# Minibinder variants against an HPt domain-containing protein

The target is a protein containing a histidine phosphotransfer (HPt) domain. Its largely helical binding site has a hydrophobic patch at one end and a polar, mostly basic patch at the other.

Target sequence: MSNLEHVRVLSQDEPVRLDPDRLQELYKQLGEAGAEDVVCRAMEELAVRLSHTERLFRQHKLVEMRKAARSLTGIADQIGMNDLSRVAGDVTRCIDARDAVALAATLSRLLRIGERSLTAIWDMQDVPV

Starting binder, 63 residues: SLKEAIEILEETAEKFKKIVKEMRKRGFKKETKELFFKFVDLADKYDRTKELIEELEEELAAQ

The binder's two helices are joined by a loop. Its F28 and F36 cover the hydrophobic patch around target M43 and W122, while acidic residues on its second helix face target R55 and R58. Target E44 and V48 lie between the patches.

All structures and binding outcomes here are computed predictions, not measurements. Each design is made from, and compared with, the best one so far, called the incumbent.

## 1. L to M at position 42, D to E at position 47

Binder L42 has no steady target contact, while D47 rests against target S51 and forms a salt bridge with R55. The calculation disfavors the pair, and the start remains the incumbent. No reliable bound arrangement emerges, so neither mutation can be singled out.

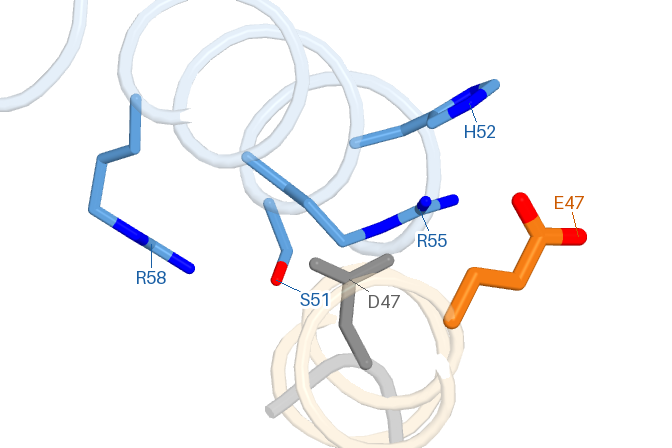
D to E at position 47 is overlaid on the earlier pose, with the old side chain gray, the new one orange, and target S51, H52, R55 and R58 blue. These views use one predicted model apiece and draw its polar contacts as dashes; the text goes by what most predictions agree on, which may be fewer bonds.

## 2. M to Q at position 23, F to T at position 39

Binder M23 and F39 both lie against target E44, and F39 also reaches V48. Predicted affinity is lower, and the binder's placement is uncertain. Both replacements are more polar and threonine is much smaller, so the middle of the interface may lose packing.

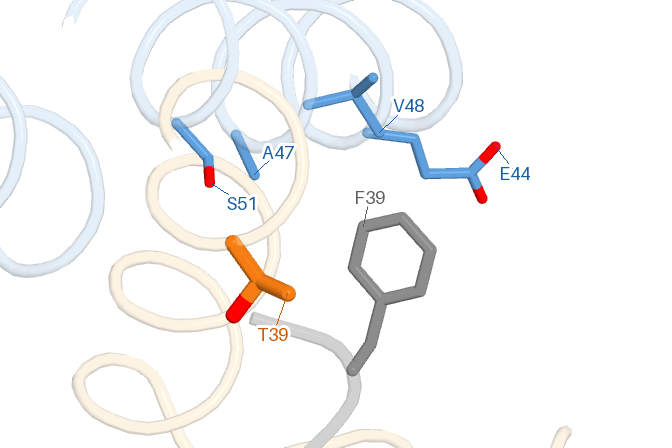
F to T at position 39 is overlaid on the earlier pose beside target E44, A47, V48 and S51.

## 3. K to R at position 33, D to E at position 47

Binder K33 leans on target W122, and D47 meets target S51 and R55. This design is disfavored by the calculation. Both mutations preserve charge, and without a dependable model of the complex the loss goes unexplained.

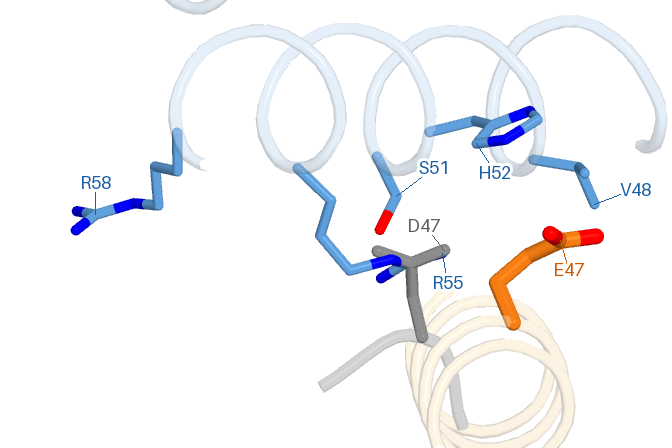
D to E at position 47 is shown with target V48, S51, H52, R55 and R58.

## 4. K to L at position 30, K to T at position 33

These binder lysines touch target Q125 and W122, respectively. Replacing them lowers predicted affinity and leaves the binding mode unresolved. Short, branched threonine may cover the tryptophan poorly, and removing positive charge near target D123 could also cost something.

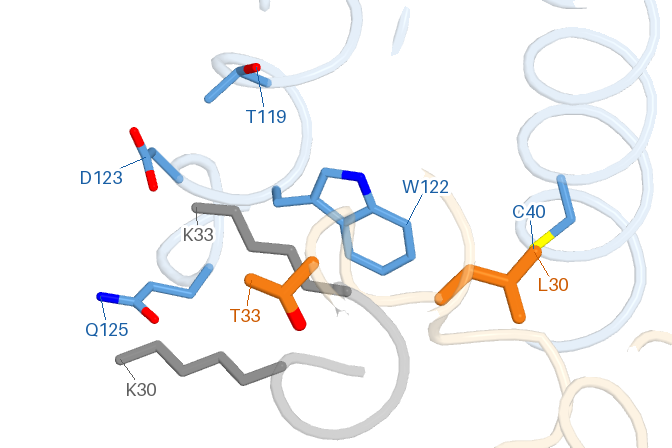
K to L at position 30 and K to T at position 33 are overlaid on the earlier pose near target W122, D123 and Q125.

## 5. K to F at position 29, A to Q at position 43

K29 in the binder's loop grazes target W122, and binder A43 just reaches target V48 and S51. The calculation prefers the incumbent and cannot place the variant with confidence. Glutamine might crowd the interface, but its effect cannot be separated from the loop mutation.

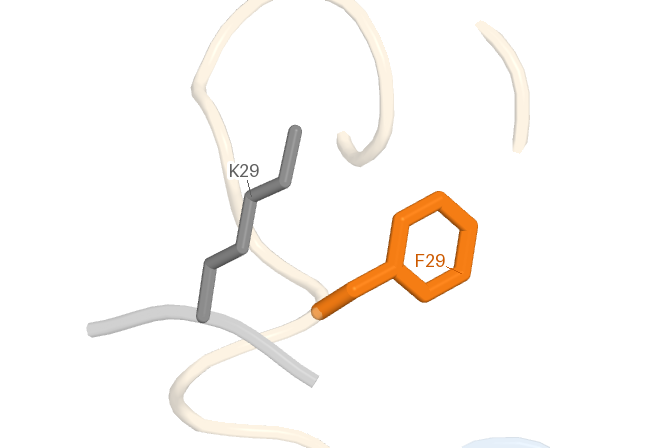
K to F at position 29 is overlaid on the earlier pose, with no target residue close enough to draw.

## 6. R to Y at position 24, D to N at position 47

Binder R24 pairs with target E44 while lying against the like-charged R41, and binder D47 pairs with target R55. Predicted affinity falls, so the start is kept. The complex is poorly defined, plausibly because neutral side chains can sustain neither salt bridge.

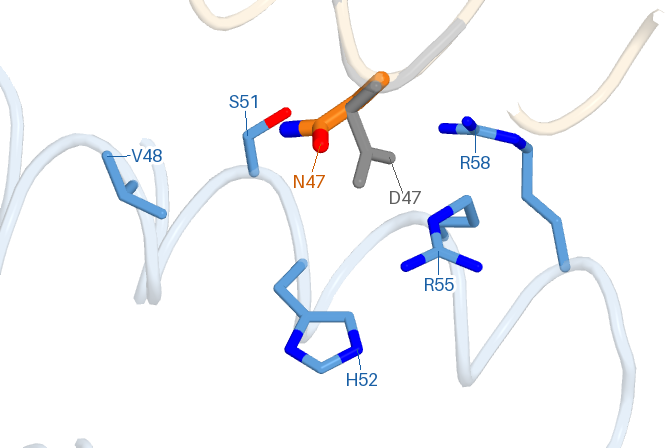
D to N at position 47 is overlaid on the earlier pose near target S51, H52 and R55.

## 7. D to K at position 44, D to E at position 47

Binder D44 sits near another acid, target E54, while D47 contacts target S51 and R55. The calculation strongly favors this design, and it becomes the incumbent.

Binder E47 keeps the aspartate's contacts and adds a hydrogen bond to target H52, while K44 only brushes target S51. Elsewhere, the backbone of binder F28 gains a hydrogen bond to target Q125, and binder K50 and E51 settle against target R55 and R58, respectively.

Lysine probably relieves repulsion from target E54, and glutamate's extra methylene may supply the reach to H52. Yet E47 also appears in designs 1 and 3, which retain D44 and are disfavored. That points toward K44 or the combination, although neither mutation is tested alone.

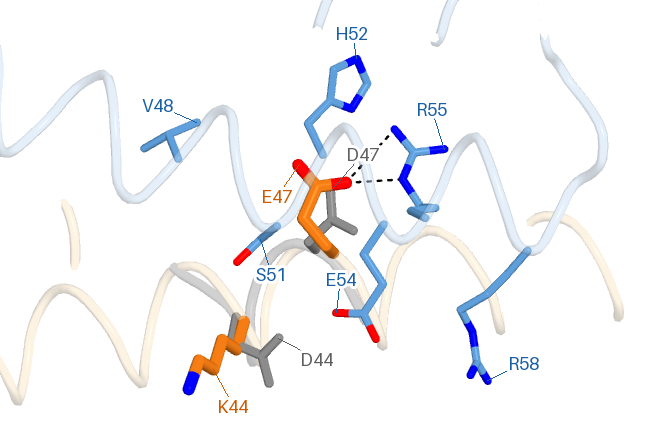
D to K at position 44 and D to E at position 47 are shown with target S51, H52, E54 and R55.

## 8. F to M at position 16, K to R at position 17

On the binder's first helix, F16 rests on target V48 and K17 has no lasting target contact. Predicted affinity is much higher, and both mutations join those of design 7 in the new incumbent.

M16 makes only glancing contact with target V48, and R17 has no steady partner on the target. Binder V20 now meets target E44, and binder R48 lies against target R58 despite their like charges. These contacts do not explain so large a gain, though flexible methionine may let the helix seat better.

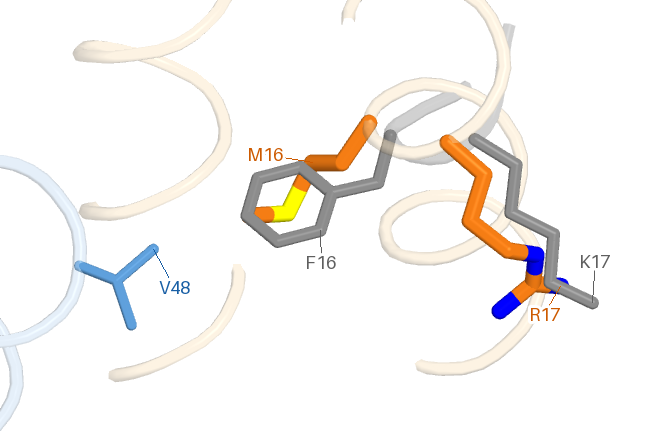
F to M at position 16 and K to R at position 17 are shown with target V48.

## 9. V to K at position 20, K to M at position 33

Binder V20 touches target E44, and K33 lies along target W122. The design is heavily disfavored by the calculation, so design 8 stays. Each new side chain keeps the same partner, leaving no obvious cause in the contacts. Lysine may be too long for position 20, or position 33 may need its positive charge near target D123 and D126.

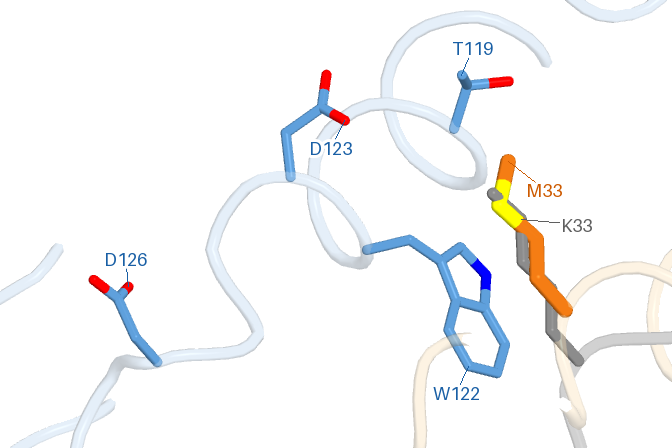
K to M at position 33 is shown with target T119, W122, D123 and D126.

## 10. F to L at position 37, E to I at position 47

Binder F37 covers target L118 and T119, while E47 engages target S51, H52 and R55. Predicted affinity drops sharply, with no trustworthy bound structure. A likely contributor is that isoleucine can form neither the hydrogen bond to H52 nor the salt bridge to R55. Leucine also offers less packing surface than phenylalanine.

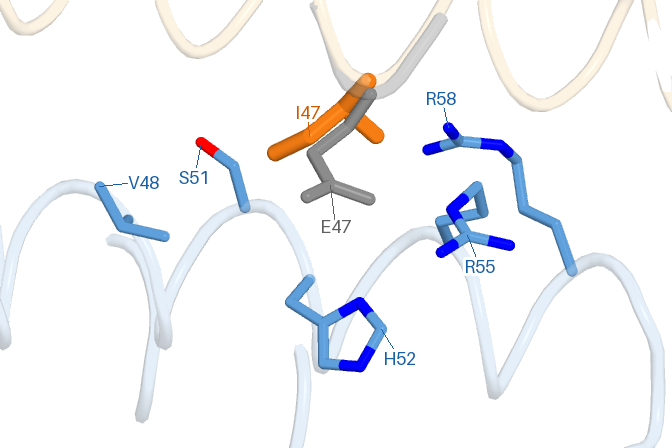
E to I at position 47 is overlaid on the earlier pose near target S51, H52 and R55.

## 11. V to S at position 20, K to R at position 33

In the incumbent, V20 contacts target E44 and K33 contacts target W122. Predicted affinity is about the same, and the mutations are not carried forward.

Binder S20 hydrogen-bonds to target E44, and R33 stays on W122. Binder F37 loses target L118, while binder R48 parts from target R58. The contrast with design 9 suggests that a small residue at 20, a positive charge at 33, or both, help preserve the interface.

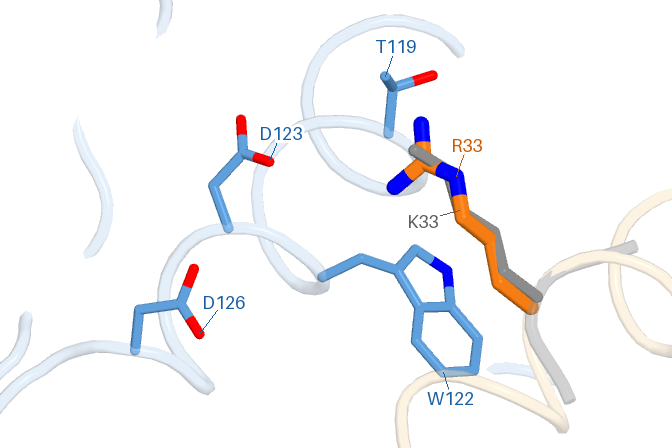
K to R at position 33 is shown with target T119, W122, D123 and D126.

## 12. F to I at position 36, E to Q at position 47

Binder F36 nestles among target M43, L118 and W122, and E47 bonds with target H52 and R55. The calculation strongly disfavors the variant and finds no convincing placement for it. Isoleucine may fill the hydrophobic patch less well than a ring, while glutamine can hydrogen-bond but lacks the charge for a salt bridge.

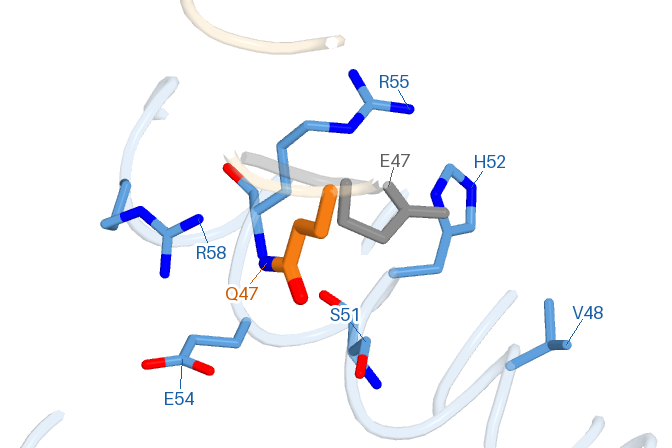
E to Q at position 47 is overlaid on the earlier pose near target S51, H52, E54 and R55.

## 13. A to G at position 43, E to D at position 54

Binder A43 sits against target V48. Binder E54 forms salt bridges with target R55 and K61 and a hydrogen bond with Q59. The calculation shows no real preference, so design 8 holds.

Binder D54 keeps all those partners, suggesting that charge matters more than length here. G43 gives up target V48 and only skims S51, and binder R48 again loses contact with target R58.

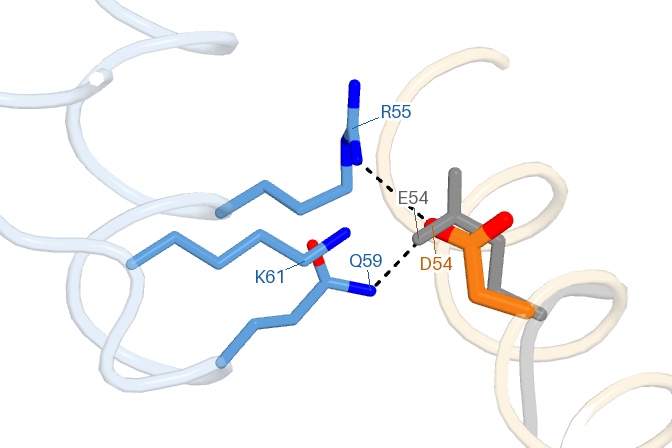
E to D at position 54 is shown with target R55, Q59 and K61.

## 14. F to Q at position 28, F to K at position 37

Binder F28 reaches from the loop to target E36, V39, C40, M43, I121, W122 and Q125, while F37 covers target L118 and T119. Predicted affinity is far lower, and the bound geometry is uncertain. Polar side chains probably cannot replace the rings on this largely nonpolar surface, though each mutation's share is unknown.

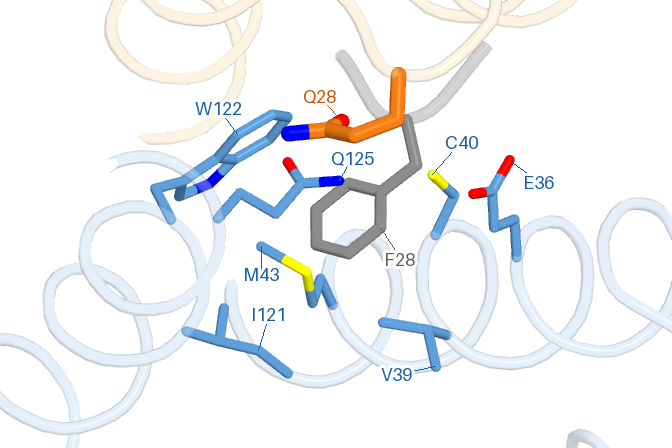
F to Q at position 28 is overlaid on the earlier pose among target V39, C40, M43, I121 and W122.

## 15. K to M at position 33, E to Y at position 51

Binder K33 touches target W122, while E51 lies against target R55 and Q59 and forms a salt bridge with R58. By a wide margin, the calculation favors the incumbent. The variant has no well-defined pose. Tyrosine cannot keep the salt bridge, and M33 recurs from design 9, so either lost charge could be responsible.

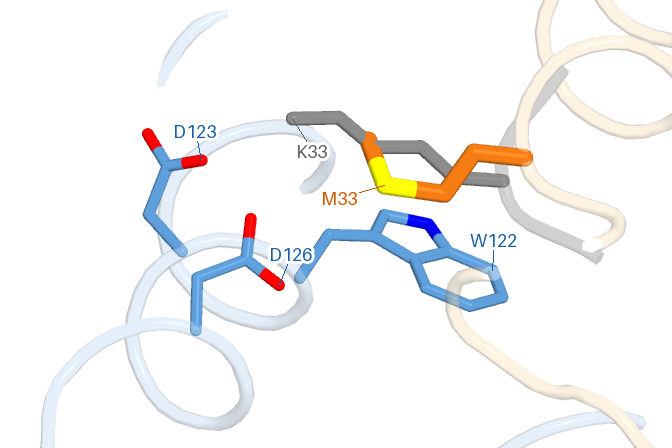
K to M at position 33 is overlaid on the earlier pose near target W122, D123 and D126.

## 16. K to N at position 30, A to Y at position 43

Binder K30 lightly contacts target Q125 and D126, and A43 rests on target V48. The result is much lower predicted affinity, with no reliable complex. Tyrosine may be too bulky here, which would fit the tolerated glycine in design 13 and the disfavored glutamine in design 5. A cost from N30 remains possible.

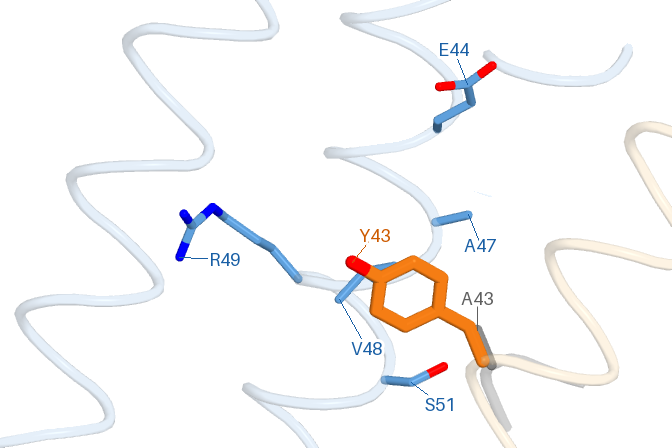
A to Y at position 43 is overlaid on the earlier pose near target E44, A47, V48 and S51.

## The overall best and what the predictions favor

Design 8 ranks best, with predicted affinity far above the start. It carries F to M at position 16, K to R at position 17, D to K at position 44 and D to E at position 47.

Final sequence: SLKEAIEILEETAEKMRKIVKEMRKRGFKKETKELFFKFVDLAKKYERTKELIEELEEELAAQ

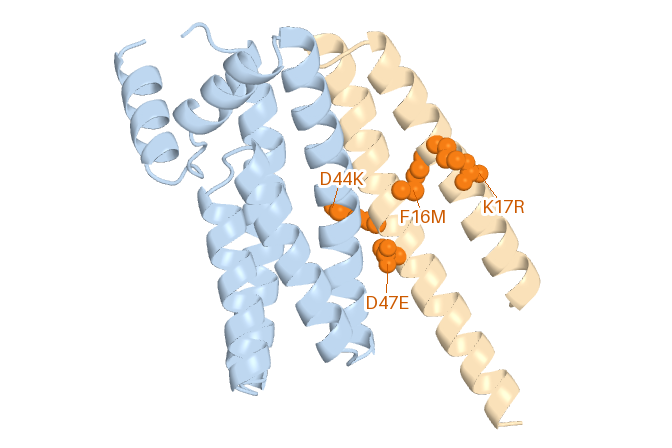
The final complex shows the target in pale blue and the binder in pale orange, with side chains that differ from the start as orange spheres.

Because the mutations come in pairs, preferences at single positions are inferences. At the hydrophobic end, the predictions favor keeping binder F28, F36 and F37 over the patch formed by target M43, L118 and W122, with a long, positive side chain at 33. In the middle, they favor retaining binder M23, R24 and F39 around target E44, with small residues at 20 and 43. Binder M16 and R17 are favored together, for unclear reasons.

At the basic end, the predictions favor acids at binder positions 47, 51 and 54, facing target H52, R55, R58 and K61. Glutamate at 47 is favored alongside lysine at 44, while either acid serves at 54. They argue against an acid at binder position 44 near target E54, bulk at 43, replacing the phenylalanines at 28, 36, 37 and 39, and removing the charges at 24, 33, 47 or 51.